The target is acetylornithine deacetylase from Salinigranum rubrum.

Target sequence: MIDFLRTLVSTPSVTGEEAAVQEHVVEKFGSLGLAPDVWEPDPDALRDHPGYFETTSYTRVGYEGRPNVAAVRAGAGEGRSLGFSGHVDVVPVDDDEWTYDPWGGEVDDGRLYGRGSADMKGGIAAFVHAVEMLDELGVELAGDLILQTTIEEEDGGVGGVLSALERGYQPDAAVVSEPWEVPNVGIASAGAM

Starting minibinder sequence: DELLAVRGFYYYDDDDGNRRYYNAVYVYRRKGYIRIRFVYTRTDDDGRVYTTTLDVDLLLANN

The two are predicted to dock like this:
């Protein structure tokens, strides 16, 4: 459980440097028996979407080497699908003030320390653990689970969540586990009954 | 509801460890459904505790 969170936190993923952490996500999704899809956002494919705009980060560094990751845990095909979404980009540090290395993934007294653990690598670890728990329990669901880890949330999410929607990842409802000062959890439903 | 599993962890995302975060995931069995409960707890600088719970009910393949 905490080992995956340690891996995420100990892999710096400031804007433009998201590829390395996404490689760990790909490995983790593969360990769950999933076939991860890895892609870089394509602005030409996104440009006509009403939510599209050129983010500050895109203008500065583009999308080359900044992949999104998604995977589907197939259900029996009779139920509604659910998405779990989280972003891997994190705020940079000035590290003179940290007690523990912000990128060290240190665990002291059962507590993990590091930049991005609250926003939002902890939330990513939580929904990955939920899937692990279902697998360990032998749970078979009627509907699909769609797992996605995206870039660019700190800068508007165009290359991230919008790109995932354009890629075809459109669950019937979604959970976004982004615990800022107060956890930010949303459910979105398209074509819900 | 029958509780099947629970996992949780504490973490800190600040330089002195004063803001504490806790995530817990619970899995319950219900008739025909699995409930996944996400619990998010944060303690602020003043020691105030904030808890948010999200329940997601998912239809089992074998009703």
């Amino acid at each position: 459980m905490i080992d995956f969170l340690r891996t995420l936190v100990s892999t710096p993923s400031v804007t433009g440097e998201e590829a390395a952490v996404q490689e760990h996500v790909v490995e983790k999704f593969g360990s769950l028996g999933l076939a991860p899809d890895v892609w870089e956002p394509d602005p030409d494919a996104l440009r006509d979407h009403p939510g599209y705009f050129e983010t500050t980060s895109y203008t500065r560094v583009g999308y080359e080497g900044r992949p999104n990751v998604a995977a589907v845990r197939a259900g029996a095909g009779e139920g509604r699908s659910l998405g779990f979404s989280g972003h891997v980009d994190v705020v940079p540090v000035d590290d003179d003030e940290w007690t523990y290395d912000p990128w060290g993934g240190e665990v002291d007294d059962g507590r993990l320390y590091g930049r991005g653990s609250a926003d939002m690598k902890g939330g990513i670890a939580a929904f990955v653990h939920a899937v692990e728990m279902l697998d360990e329990l032998g749970v078979e669901l009627a509907g699909d689970l769609i797992l996605q880890t995206t870039i660019e949330e700190e800068d508007g999410g165009v290359g991230g969540v919008l790109s995932a929607l354009e890629r075809g990842y459109q669950p019937d409802a979604a959970v976004v586990s982004e615990p800022w000062e107060v956890p930010n959890v949303g459910i979105a439903s398209a074509g819900a009954m | 509801d029958e509780l099947l599993a629970v996992r949780g962890f504490y973490y800190y995302d600040d330089d002195d460890g004063n803001r504490r975060y806790y995530n817990a995931v619970y899995v319950y069995r219900r008739k025909g459904y699995i409930r996944i409960r996400f619990v998010y707890t944060r303690t602020d600088d003043d020691g105030r505790v904030y808890t948010t719970t999200l329940d997601v009910d998912l239809l089992l393949a074998n009703n």

All structures and changes in binding described here come from computation, not from experiment.

## Candidate 1: positions 12, 15, 59 and 60

With the binder edits Y12->I, D15->L, L59->F and L60->G, the candidate is predicted to bind more weakly than the parent sequence, the best design so far, and is discarded. Loop residue I12 keeps its backbone hydrogen bonds to target L112 and G114 but loses the bonds Y12 makes to R111 and S117. L15 removes a negative charge near target E97, F59 no longer rests against A142, and position 60 remains peripheral. No single edit can be blamed.

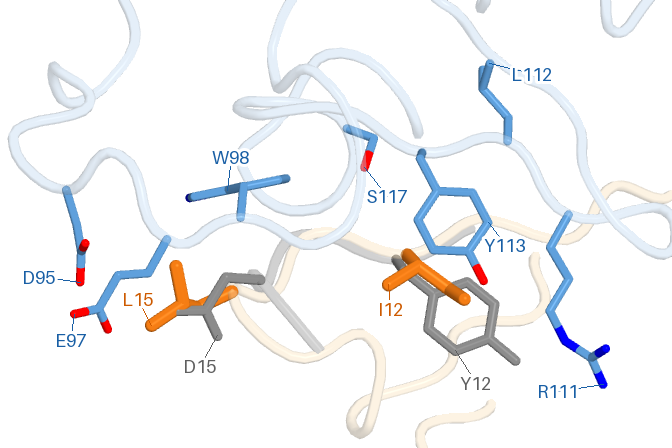
Y12->I and D15->L near target E97, W98, R111 and Y113, with old side chains gray, new ones orange and target residues blue. Dashes in these pictures mark polar contacts in a single prediction; the text goes by what most predictions agree on, which may be fewer bonds.

## Candidate 2: positions 4 and 10

L4->I and Y10->F, both in the binder's first strand, give a candidate predicted to bind more weakly, so the parent sequence stays. I4 meets target L137 as leucine does. F10, however, loses the contact with target R111 and the backbone hydrogen bond to L112, while neighboring F9 and Y11 also shed contacts. The strand may be seated less well.

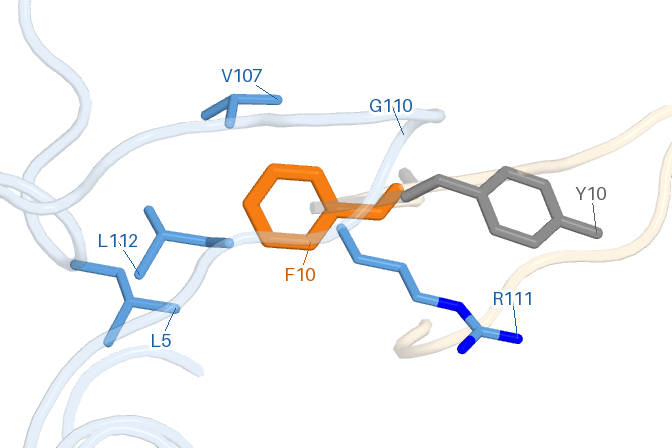
Y10->F near target R111 and L112, with the old binder superimposed on the new pose.

## Candidate 3: positions 6 and 38

The candidate carrying V6->L and F38->Q is predicted to bind far more weakly and is rejected. Position 6 only grazes target M133 in either form. F38, in the third strand, lies against a nonpolar patch formed by target F84, A126, F127 and A130. Glutamine abandons it for a hydrogen bond to S177, probably a poor exchange for burying an aromatic ring.

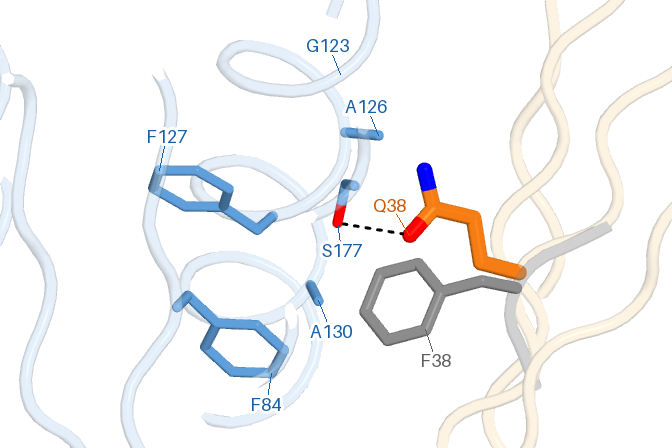
F38->Q among target F84, A126, F127, A130 and S177.

## Candidate 4: positions 10 and 54

Y10->S with L54->I is predicted to bind more tightly and becomes the parent sequence. S10 preserves the contact with target R111 and the backbone bond to L112, so neither requires a ring. In the fourth strand, I54 keeps target V175 but loses V185 and I187 in this model, while binder F9 gains A125. These shifts do not clearly explain the improvement.

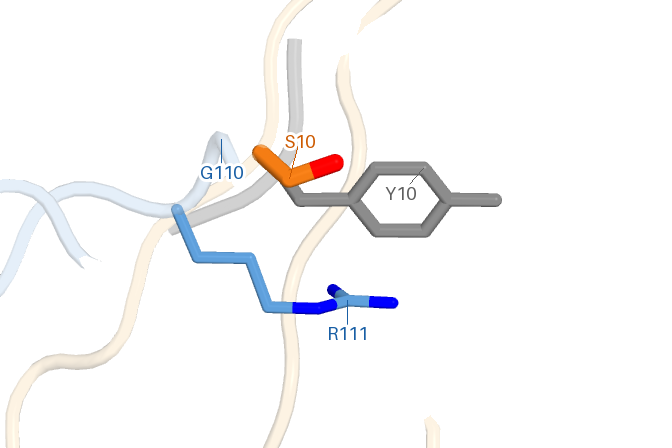
Y10->S beside target G110 and R111.

## Candidate 5: positions 12 and 14

Tighter binding is predicted for Y12->V with D14->E, and both loop edits are carried forward. V12 gives up the tyrosine's hydrogen bond to target R111 but retains the backbone bonds to L112, G114 and S117. Where D14 only brushes target W98, the longer E14 lies against W98, T99 and Y113 and hydrogen-bonds to T99 and the backbone of Y100. Binder D15 also trades a backbone bond to T99 for a salt bridge with R115. Glutamate's extra reach is the likeliest source of the gain.

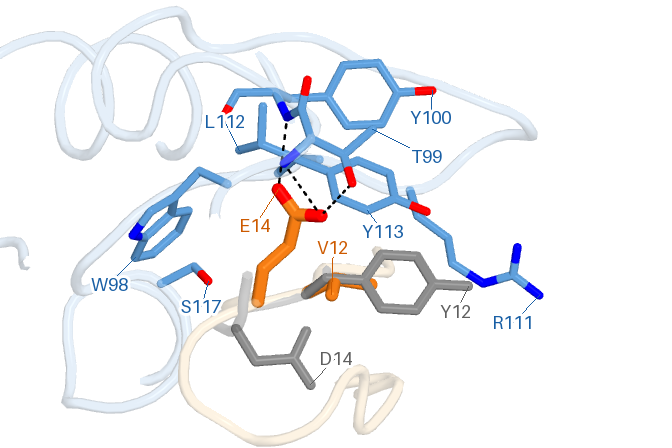
Y12->V and D14->E with target W98, T99, Y100, R111 and Y113.

## Candidate 6: positions 8 and 59

G8->E and L59->Y leave predicted binding essentially unchanged, and the parent sequence stands. G8 hardly reaches target M1, and E8 finds no lasting partner. Y59 loses the leucine's close fit against target A142 but keeps the backbone hydrogen bond, which suggests that this fourth-strand position contributes mainly through its main chain.

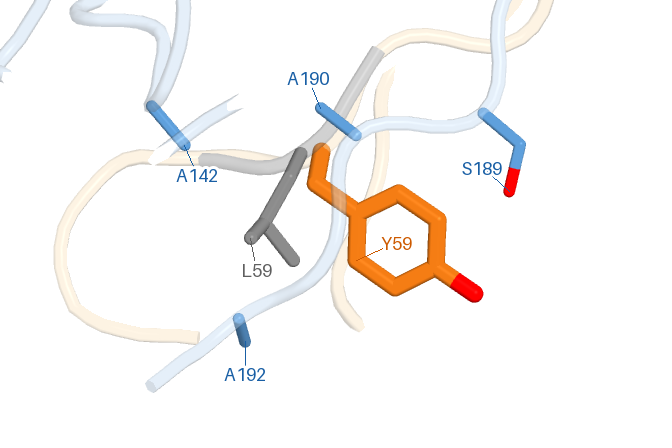
L59->Y beside target A142.

## Candidate 7: positions 40 and 53

A candidate with Y40->F and T53->I is predicted to bind about as tightly as the parent sequence and is not adopted. Without its hydroxyl, third-strand residue 40 cannot hydrogen-bond to target S177, but the ring stays against S177 and P179 and adds A126 and E178. The hydroxyl therefore seems dispensable. Neither residue at position 53 engages the target consistently.

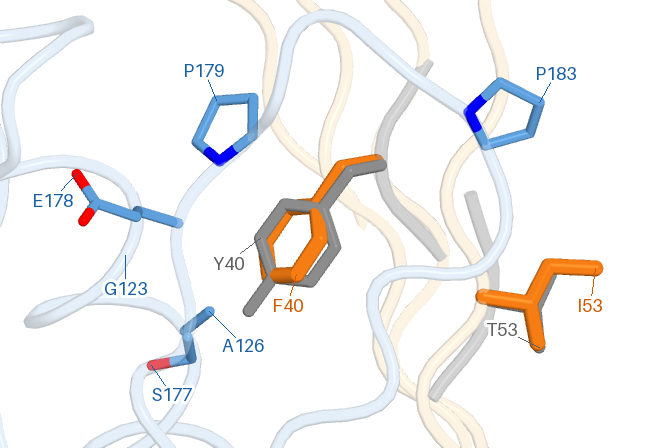
Y40->F and T53->I with target A126, S177, E178 and P179.

## Candidate 8: positions 13 and 38

D13->N and F38->Y yield a candidate predicted to bind much more weakly, and neither edit is kept. D13 forms a salt bridge with target R115 and a hydrogen bond to the G116 backbone; neutral N13 loses both and touches A118 instead. Y38 retains the phenylalanine's contacts but brings a hydroxyl to a nonpolar patch, and binder N23 and Y40 lose hydrogen bonds. Either the missing charge or the added hydroxyl could be responsible.

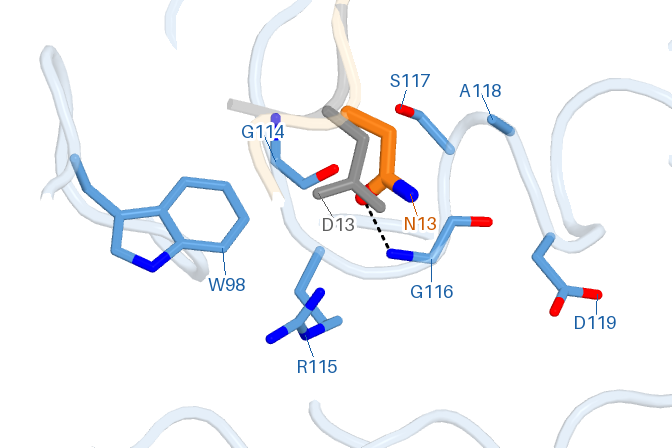
D13->N beside target R115, G116 and A118.

## Candidate 9: positions 8, 15, 40 and 50

Combining G8->S, D15->G, Y40->F and Y50->T gives a design predicted to bind more tightly, which becomes the parent sequence. G15 surrenders the salt bridge with target R115, F40 stays against S177 and P179 without a hydrogen bond, and positions 8 and 50 make little or no contact. The gains appear elsewhere: binder D13, Y21 and V27 reach target G114, W180 and L134, respectively. Glycine may let the loop settle more comfortably, but no edit can be credited alone.

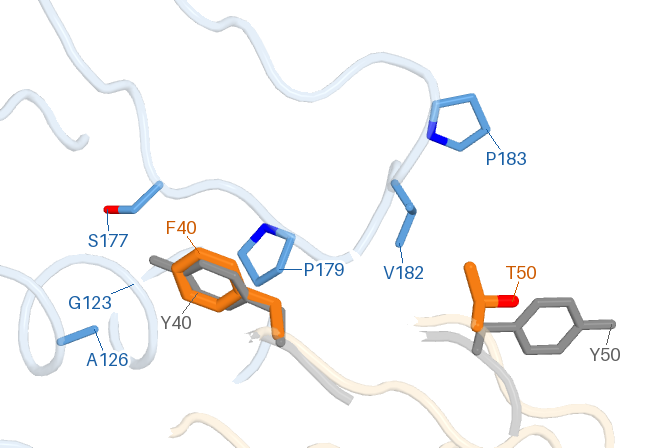
Y40->F and Y50->T with target S177, P179, V182 and P183.

## Candidate 10: positions 5, 8, 16 and 26

With A5->V, S8->W, D16->I and Y26->V, the binder is predicted to bind far more weakly, and the parent sequence is retained. V5 actually gains contact with target M133 and L137, the other edited positions remain marginal, and binder V27 loses L134. The contacts do not account for so large a drop; an effect on the binder's own fold is possible.

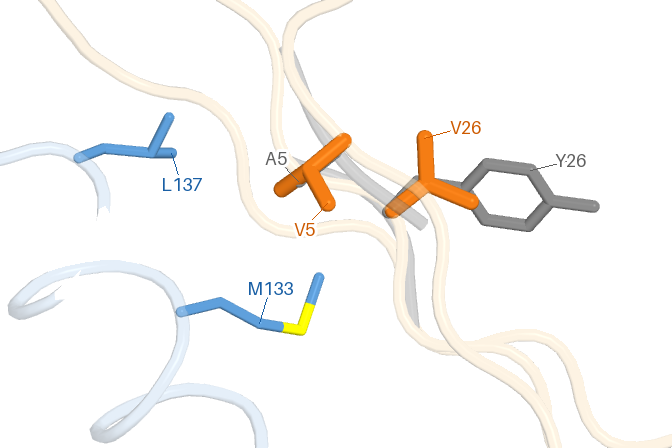
A5->V and Y26->V near target M133 and L137.

## Candidate 11: positions 45 and 50

Predicted binding hardly moves with D45->V and T50->D, so neither is carried forward. Loop position 45 has no persistent target contact in either form. D50, in the fourth strand, reaches target W180 where threonine does not, but this added contact brings no evident benefit.

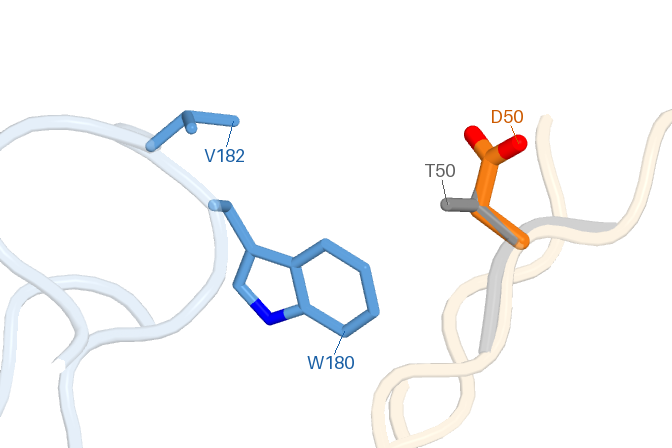
T50->D near target W180 and V182.

## Candidate 12: positions 4, 6, 20 and 38

The edits L4->F, V6->M, R20->K and F38->N produce a candidate predicted to bind more weakly, and it is set aside. F4 adds target E136 to its contact with L137, M6 remains peripheral, and K20 still lies against R111. Like glutamine earlier, N38 leaves the nonpolar patch to hydrogen-bond with target S177. That is the most plausible cost, although binder N23 and V27 also lose contacts.

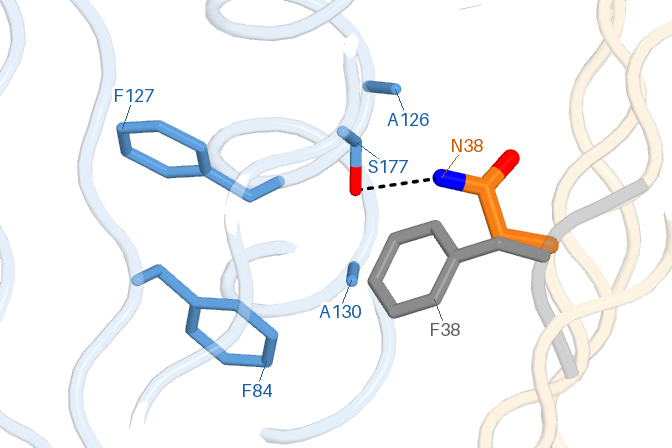
F38->N among target F84, A126, F127, A130 and S177.

## Candidate 13: positions 10, 38, 52 and 60

Weaker binding is predicted for S10->D, F38->I, T52->P and L60->M, leaving the parent sequence in place. D10 keeps the serine's contacts, while P52 and M60 only skim the target. I38 is nonpolar but holds only target A126, losing F84, F127 and A130. Hydrophobicity alone seems insufficient here, though the proline could also disturb the binder's fourth strand.

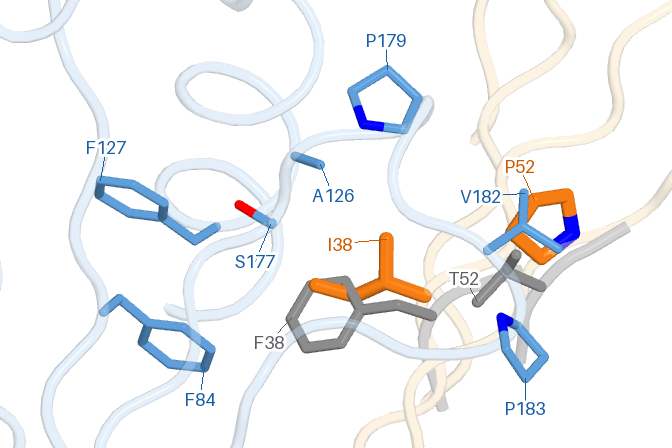
F38->I and T52->P with target F84, A126, F127, P179 and P183.

## Candidate 14: positions 40 and 59

After F40->V and L59->H, the candidate is predicted to bind much as before and is not retained. The smaller V40 loses target S177 and scarcely reaches P179, while H59 keeps only the backbone bond to A142. Binder Y21, N23 and I54 lose contacts too. Both edited positions appear tolerant of different side chains.

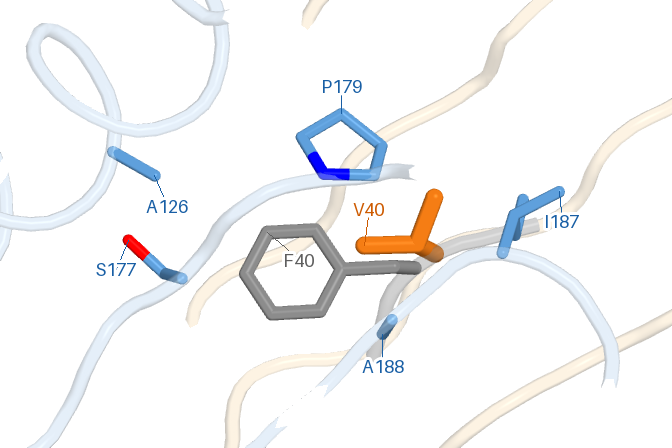
F40->V near target S177 and P179.

## Candidate 15: positions 11 and 14

Y11->I together with E14->D is predicted to bind more weakly, and the edits are dropped. In the first strand, I11 keeps target L112, S117 and A118 but falls short of L5 and G122. D14 loses the hydrogen bonds to target T99 and Y100 and most of the surrounding contact. This supports the earlier inference about glutamate's reach, although the missing tyrosine ring may share the blame.

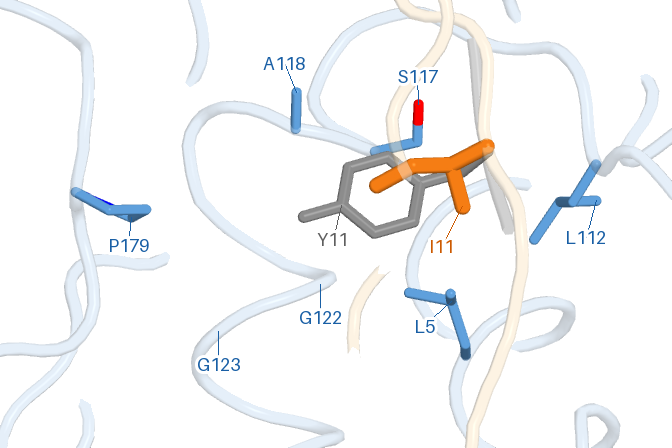
Y11->I among target L5, L112, S117, A118 and G122.

## What the predictions favor

The best design overall is candidate 9, which is predicted to bind far more tightly than the starting minibinder. It carries G8->S, Y10->S, Y12->V, D14->E, D15->G, Y40->F, Y50->T and L54->I.

Final sequence: DELLAVRSFSYVDEGDGNRRYYNAVYVYRRKGYIRIRFVFTRTDDDGRVTTTTIDVDLLLANN

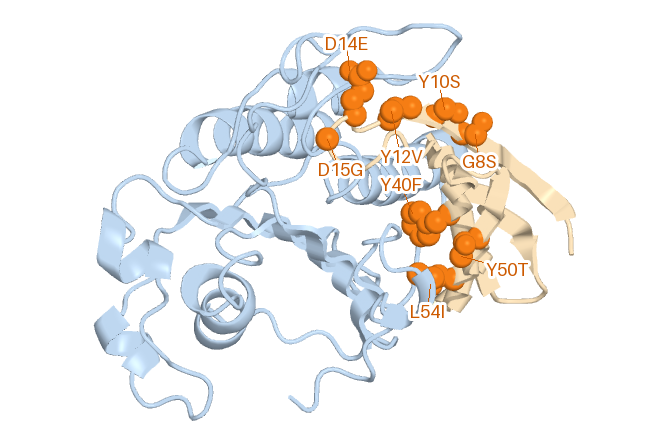
The whole final complex, with the target pale blue, the binder pale orange and side chains that differ from the start shown as orange spheres.

The predictions favor a nonpolar binder face laid across the target helix spanning G122 to L137. Binder F38 suits the patch of target F84, A126, F127 and A130; every candidate replacing it is predicted to bind more weakly, though always alongside other edits. F9 and Y11 supply further aromatic contact. V25, V27, I36, V56 and L58 extend the nonpolar face, and R7 pairs with target E132 and E136, but these five nonpolar positions and the arginine are untested.

Along target L112 to S117, the models favor backbone hydrogen bonds from binder positions 10 and 12, where serine and valine suffice. The adjoining loop appears to need aspartate at 13 to pair with target R115, and glutamate at 14 to reach T99 and Y100. Positions 40 and 59 tolerate variety, while edits at 45 and 53 show no evident benefit. The changes to avoid are polar or smaller residues at 38, loss of the charge at 13, and shorter side chains at 11 and 14.